A tryptophan on a strand, with a phenylalanine and a pair of tyrosines nearby, gives this binding site its aromatic character. It belongs to a cupin type-1 domain-containing protein from Bacteroidota, and facing it is a 66-residue minibinder built from two helices.

Here is the target: MNATFEIYNLSDDGKIPNSKYPVIVYHRVFSLEGNQAADFLENRFAENGWSNAFRWRVYDYHHYHTNTHEVLGVYAGNAILQIGGPEGEKLEAQIGDVIVLPAGTGHISLSHSSDFAVVGAYPNAAEPDLIRIDDQRPEGVRETVDAVPVPDLDPIFADHASGVVQSWNERTGR

And here is the starting binder: SALRILDEIARKAYRAGRRYQRRLETDDGSYPVPVLGREFRFTRENADEAFAELERFLDELAALLQ

Co-folded model of the target and the binder:
Amino acid sequence: MNATFEIYNLSDDGKIPNSKYPVIVYHRVFSLEGNQAADFLENRFAENGWSNAFRWRVYDYHHYHTNTHEVLGVYAGNAILQIGGPEGEKLEAQIGDVIVLPAGTGHISLSHSSDFAVVGAYPNAAEPDLIRIDDQRPEGVRETVDAVPVPDLDPIFADHASGVVQSWNERTGR
Amino acid sequence: SALRILDEIARKAYRAGRRYQRRLETDDGSYPVPVLGREFRFTRENADEAFAELERFLDELAALLQ
């Protein structure tokens, strides 16, 4: 099975801060499904420093986390997700997809199959905050989001030369 | 909305349950995870079973949200 990936650059739209780091979407990362896939994802993410995991769906309102990055691995069903805010990119999410969301990235499930489910996880076992699009945009959120460190390892590919290690480190302007 | 609240509760409950399960590998505490009027109490003796019961309950909630 050959994984492929896409990169999405999402600008601050005034309501949703988004990130200077791109969203990375890996396709066909694995051929497992259901609980076996969820076990694989949770273990692989944790090996690479992404933990404090959950298994559930993606919320059906636009939201973001200011204090941490997030990875989502799809282990059941399918969904139409939107990233970057109400005018952002729409993604067809399906089993085998892994979506790496930098801190500040708006996301929503626009629709989903009844069995749609993801493993979610966070660098260094972070406990994510939750800001909704209808909330008042926090003062200083741009600085807060931009200050979240680049993790040492990609959630799937660890220290290989692509993915988080390459794409996000290229953007770590100081 | 009530649906929004259920999703947030479920994610938090899953994370809490997994965290207590791991903590109890070295700890003798007793930790509750409340979900919609149910309580899943984690102790060193029952941590794996308590998590399985919590997970089964969350699966039932997911089915009801269809």

The structures and binding outcomes that follow are all predictions, with no experimental measurements behind them. Each variant is made from the best design so far, the baseline, and compared with it. Mutations are always in the binder, and the tryptophan is the target's W56.

We begin with D7I, in the binder's first helix. The aspartate hydrogen-bonds to the target's W56 and rests against W56 and Y59. The predicted hold on the target is much looser, and the variant has no reliable pose. Isoleucine might look at home among aromatic rings, but it cannot accept a hydrogen bond, which may be part of the problem.

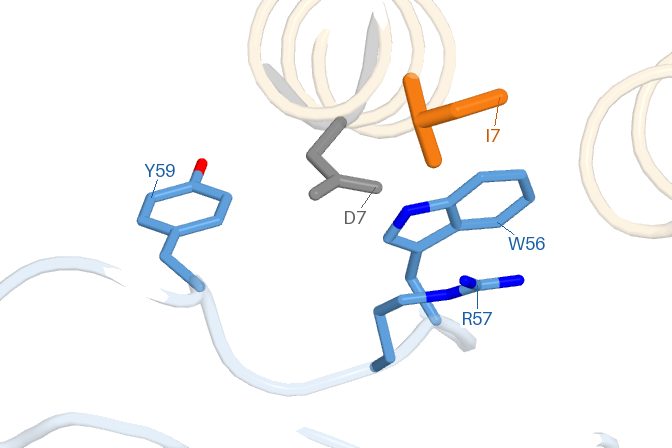
D7I laid onto the baseline pose near W56, R57 and Y59, with the old side chain gray, the new one orange and target residues blue. In every panel, a dashed line is a polar contact in that particular model; the text follows the consensus of the predictions, so the two can differ.

Y14P replaces a first-helix tyrosine that lies against the target's A53, F54 and R55 and hydrogen-bonds to R55. Grafting it onto the baseline sharply loosens the modelled grip, leaving no trustworthy pose. Proline removes the ring and lacks the backbone NH a helix needs, so it probably harms both packing and shape.

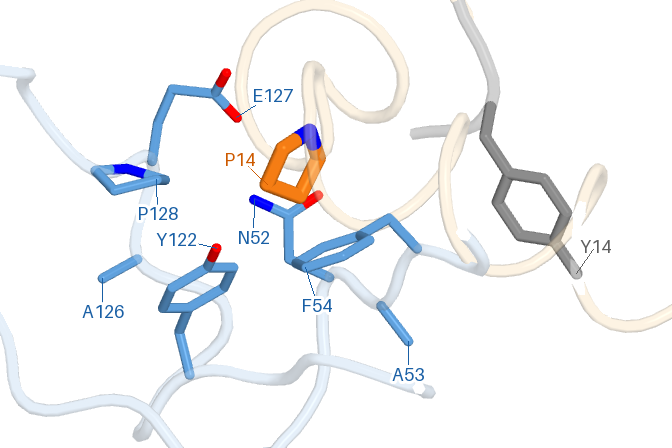
Y14P laid onto the baseline pose, with the target's N52 to F54, Y122 and A126 to P128.

L58I changes a second-helix leucine that only grazes the target's W56. For this variant, predicted binding deteriorates badly, and no convincing pose emerges. So faint a contact doesn't explain the loss. Isoleucine branches close to the backbone and may disturb how the helices fit together.

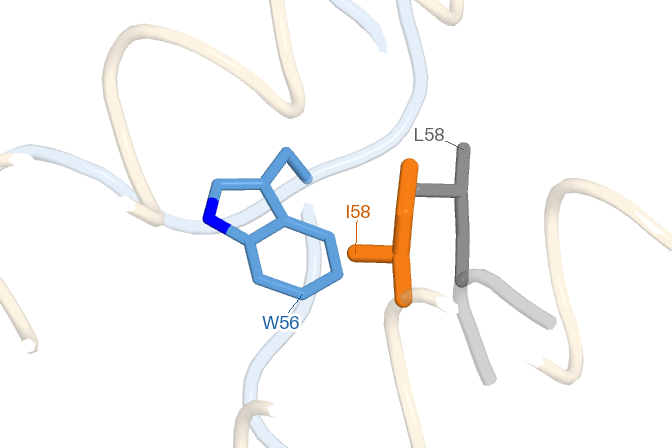
L58I beside the target's W56.

Y14R+A62L alters both helices: the tyrosine covering the target's A53 to R55, and an alanine that sits against W56. Under this pair, computed affinity drops steeply, and the binder cannot be placed with confidence. Arginine could be repelled by the target's R55, or leucine could crowd W56, but we can't separate the two.

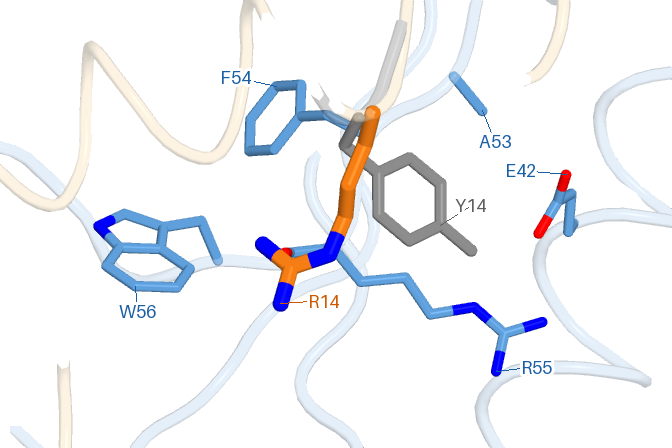
Y14R laid onto the baseline pose, with the target's E42 and A53 to W56.

D59R changes a second-helix aspartate that has no lasting contact with the target. The modelled hold gets tighter. The binder's new R59 lies against W56, and its neighbour L58 now packs there too. Binder R15 picks up the target's A53, while Q66 lets go of S114. Arginine's length and flat, positive tip suit a tryptophan ring, which may account for the gain. D59R joins the baseline.

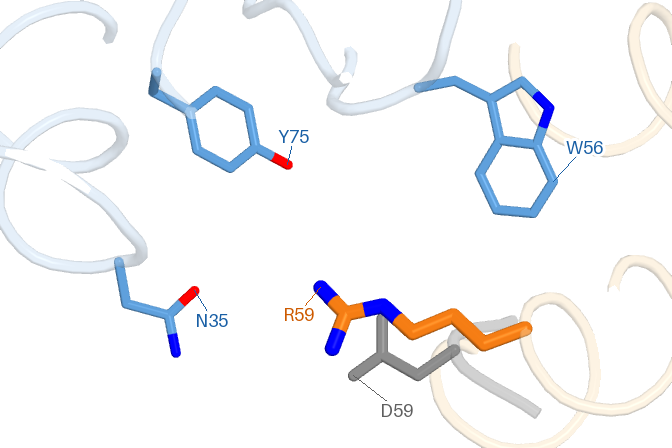
D59R with the target's N35, W56 and Y75.

R11Q swaps a first-helix arginine that nestles among the target's F54, W56 and Y59 and forms a salt bridge with E70. Adding it to the baseline improves the predicted grip. Glutamine gives up the salt bridge but keeps the aromatic neighbours, and it hydrogen-bonds to Y59 and the backbone of R57. Binder E8 also settles against the target's Y61, though R15 leaves A53. A neutral amide, able to donate and accept hydrogen bonds, seems to fit this niche better. R11Q is carried forward.

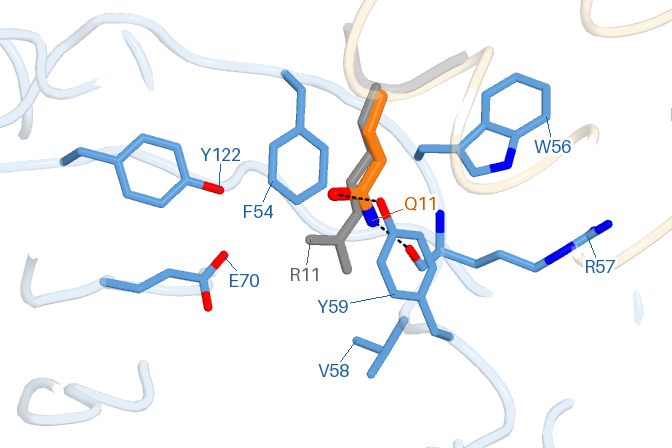
R11Q among the target's F54, W56 to Y59, E70 and Y122.

R18Y replaces a first-helix arginine that pairs with the target's E42 but also sits near the like-charged R55. Binding is expected to deteriorate severely, and there is no dependable pose. Losing the salt bridge is a tempting explanation, but without a structure to inspect, the cause stays open.

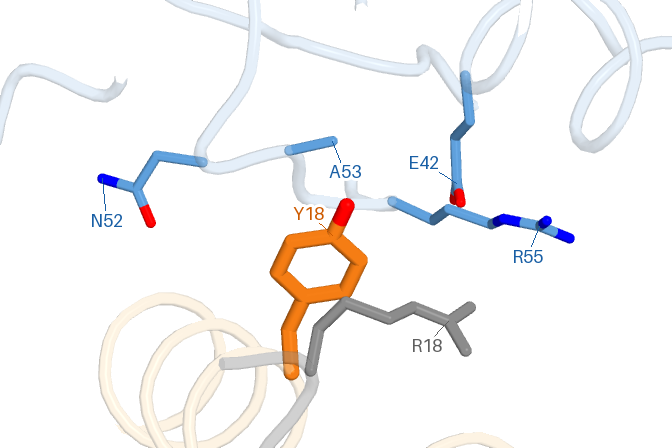
R18Y with the target's E42, N52, A53 and R55.

In R4E+Y14H, both mutations fall on the first helix. In the current baseline, R4 leans on the target's D60 and Y61 and forms a salt bridge with D60, while Y14 covers A53 to R55. Predicted affinity moves downward. E4 keeps Y61 and finds a salt bridge with the target's R132, but puts a negative charge beside D60. H14 keeps F54 and R55, bonding to the latter's backbone, yet loses A53. Either could be responsible, and a new hydrogen bond from binder R59 to the target's Y75 doesn't make up the difference.

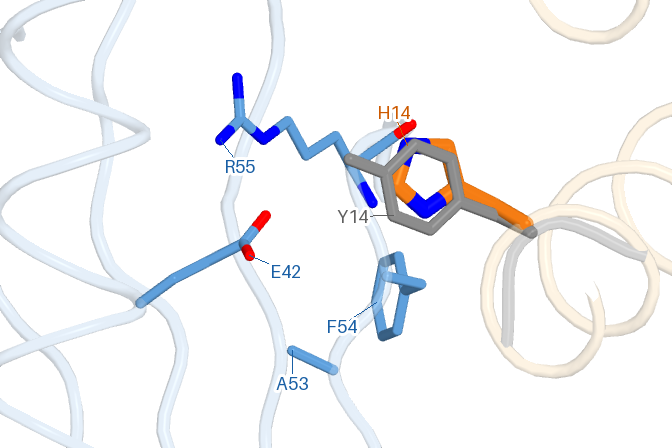
Y14H with the target's E42, A53, F54 and R55.

A10W changes a first-helix alanine that sits directly against the target's W56. The computed hold is far looser, with no credible pose. Two tryptophans can stack well, but where a methyl group already reaches the target, there is probably no room for a double ring.

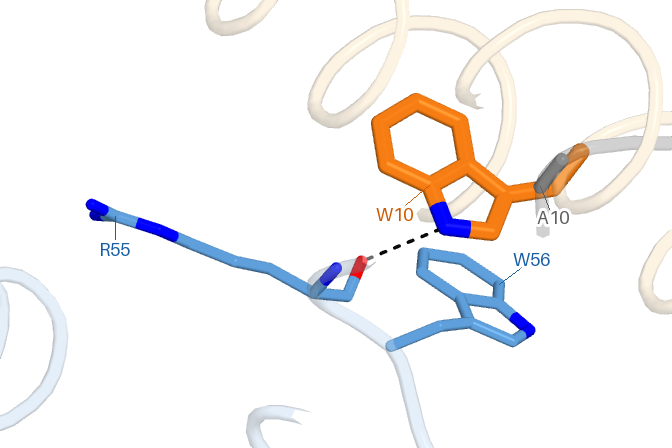
A10W beside the target's R55 and W56.

R4H again replaces the arginine that touches the target's Y61 and pairs with D60. Grafting it onto the baseline loosens the predicted grip. Histidine still meets Y61 and hydrogen-bonds to D60, but the salt bridge is gone, and binder D7 now sits near D60's like charge. The arginine may have been buffering those two acids.

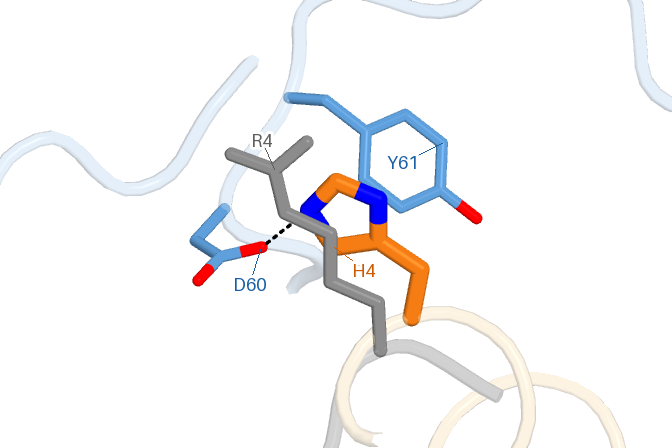
R4H with the target's D60 and Y61.

D7V returns to the aspartate, which in this baseline hydrogen-bonds to the target's W56, touches W56, R57 and Y59, and forms a salt bridge with R57. Modelled binding deteriorates sharply, and the pose is uncertain. Like isoleucine, valine offers neither charge nor a hydrogen-bonding group, and its branched shape is a poor fit for helices.

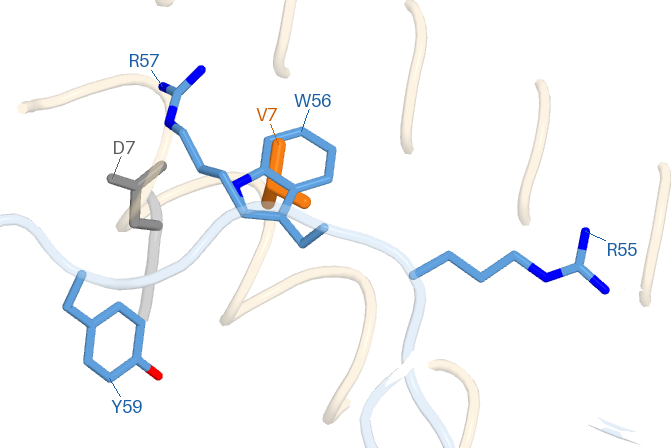
D7V laid onto the baseline pose, with the target's R55, W56, R57 and Y59.

D7S puts a small polar residue in place of that same partner of the target's W56 and R57. Computed affinity moves far downward. Serine keeps the hydrogen bond to W56 and still touches W56 and Y59, but it loses R57, and binder E8 slips off Y61. The hydrogen bond alone is apparently not enough. All three replacements lack the carboxylate, which suggests that it is what matters.

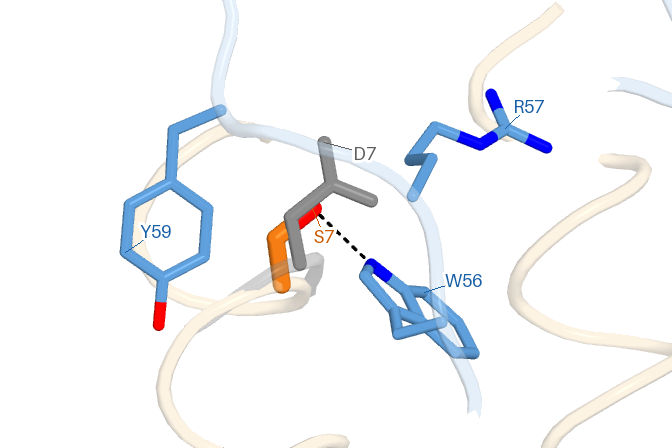
D7S with the target's W56, R57 and Y59.

E8D shortens a first-helix glutamate that lies along the target's Y59, Y61 and L130, hydrogen-bonds to Y61 and pairs with R132. The predicted hold is much looser. Aspartate manages only a hydrogen bond to Y59, although binder R59 gains one to the target's Y75. The charge is the same, so the missing methylene, and the reach it provides, is the likely cause.

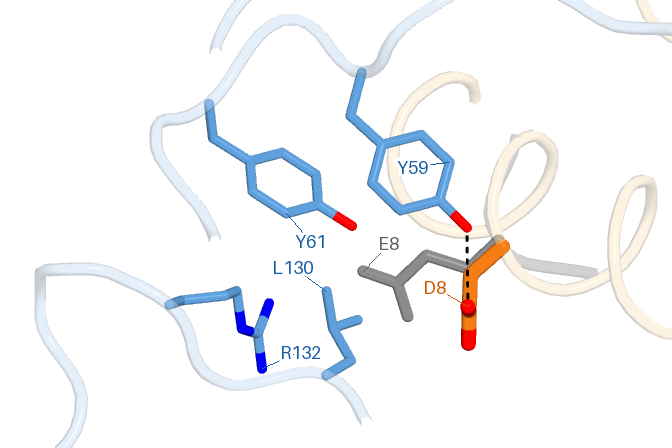
E8D with the target's Y59, Y61, L130 and R132.

Q11E turns an amide into an acid where the glutamine sits among the target's F54, W56 and Y59, bonded to Y59 and the R57 backbone. Introducing it greatly loosens the modelled grip. Glutamate keeps F54 and Y59, loses W56 and the backbone bond, and lies near the target's negative E70. Binder R4 also loses its salt bridge and D7 its packing on R57, while Q66 regains S114. Charge repulsion and the lack of a hydrogen-bond donor probably both count against it.

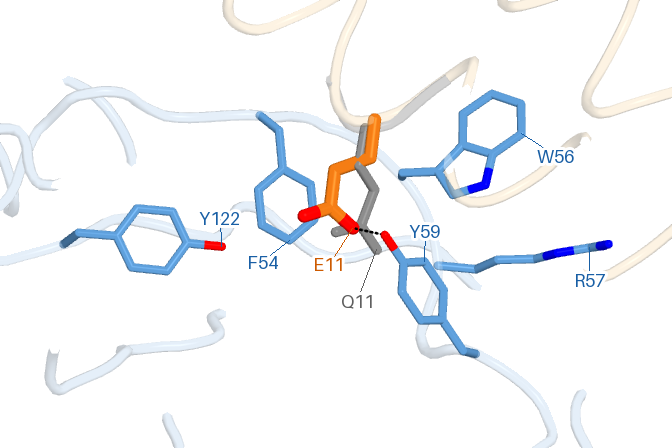
Q11E among the target's F54, W56, R57, Y59 and Y122.

R4F offers an aromatic ring in place of the arginine that meets the target's D60 and Y61. Binding is predicted to deteriorate markedly. Phenylalanine only brushes Y61, binder E8 loses its packing there, and D7 again lies near D60. Histidine could at least hydrogen-bond to D60, which may be why it costs less.

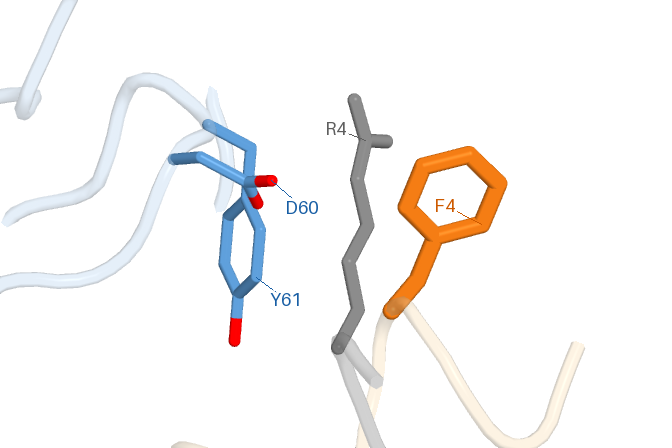
R4F with the target's D60 and Y61.

R15T shrinks a first-helix arginine that stretches across the target's N52, F54 and P128 and pairs with E127. Expected affinity falls a long way. Threonine just skims N52, A53 and F54. The loss also spreads along the helix, as binder D7 stops packing against W56 and R57, and Q11 loses its backbone bond. The long arginine may help seat the whole helix.

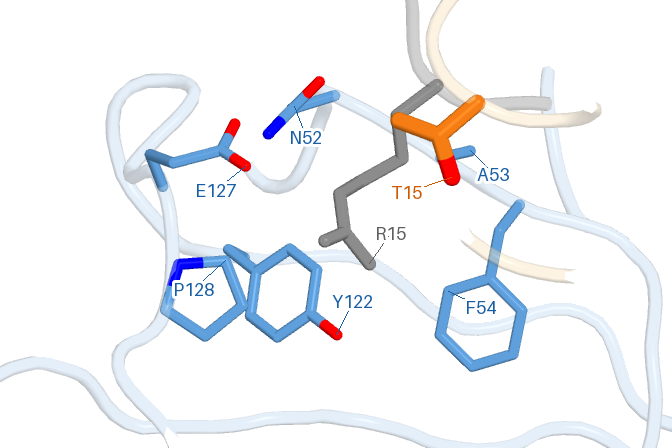
R15T with the target's N52 to F54, Y122, E127 and P128.

R18Y+Y20A replaces both the arginine near the target's E42 and R55 and a first-helix tyrosine with no steady target contact. The predicted hold becomes tighter. Y18 spreads over the target's E42, S51, N52 and A53, while A20 stays out of the interface. Binder R15 adds packing against Y122 and E127, and R19 against N52, though Y14 loses its hydrogen bond to R55.

R18Y alone fared very poorly on this same baseline, so Y20A makes the difference in that setting, although it is never tried by itself. The contacts don't say how. Perhaps removing a bulky ring lets the binder adjust so that Y18 can lie against the target. Both mutations join the baseline.

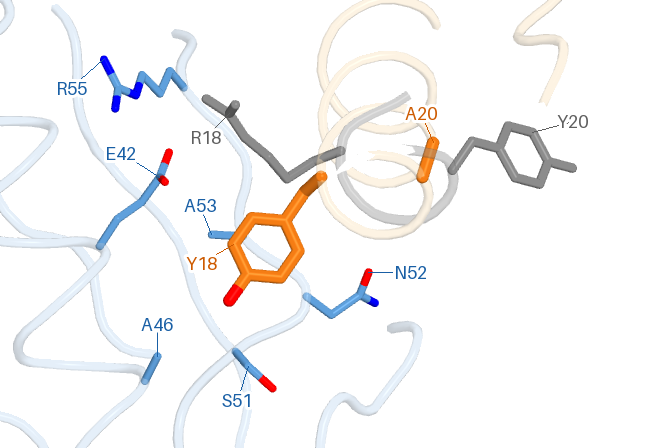
R18Y+Y20A with the target's E42, A46, S51 to A53 and R55.

E8Y+R15L replaces two charged residues. E8 touches the target's Y59, Y61 and L130 and pairs with R132, while R15 now lies along N52, Y122, E127 and P128 and pairs with E127. Grafting the pair onto the baseline drastically loosens the computed grip, and no reliable pose remains. Neither newcomer can form a salt bridge, a plausible cause, though we can't divide the blame.

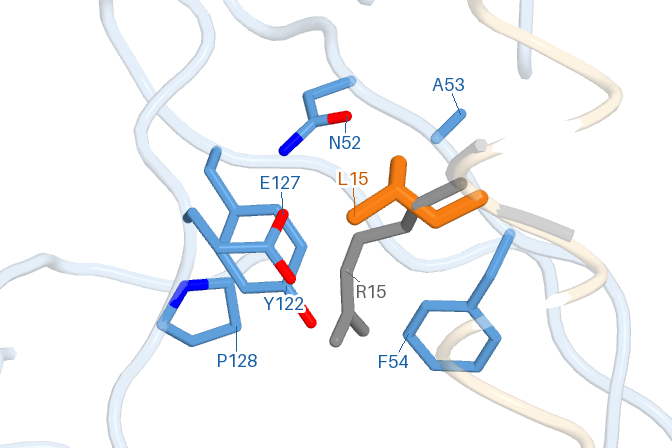
R15L laid onto the baseline pose, with the target's N52 to F54, Y122, E127 and P128.

The best design overall carries R11Q+R18Y+Y20A+D59R. It is predicted to bind far better than the start, with a confidently modelled interface.

Its sequence is: SALRILDEIAQKAYRAGYRAQRRLETDDGSYPVPVLGREFRFTRENADEAFAELERFLRELAALLQ

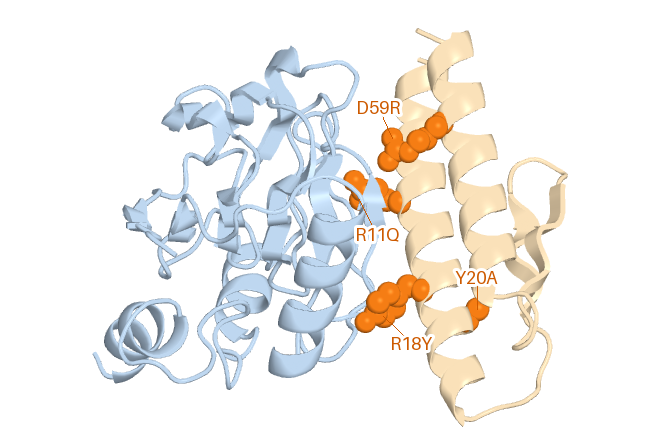
The final complex, with the target pale blue, the binder pale orange and the side chains that differ from the start as orange spheres.

So what does this target want? The predictions favor a binder that surrounds its W56 from both helices. That means a small alanine at binder position 10, leucine at 58 and arginine at 59, which in the final model also hydrogen-bonds to the target's Y75. Alanine at 62 completes the group, though it is never changed alone. At position 11, among the target's aromatic rings, neutral glutamine does better than either charged residue tried.

Around that centre, the models favor charges with the right reach: binder R4 for the target's D60, D7 for R57, E8 for R132 and R15 for E127. Binder R19 also pairs with E127 but goes untested. Tyrosine remains the choice at 14, against the target's F54 to W56, and tyrosine at 18 is favored only together with alanine at 20.

The predictions argue against bulk at position 10, proline at 14, isoleucine at 58, an acid at 11, and shortening or neutralizing the charged side chains at 4, 7, 8 and 15. Aromatic as this site looks, the modelled binder depends heavily on well-placed polar groups.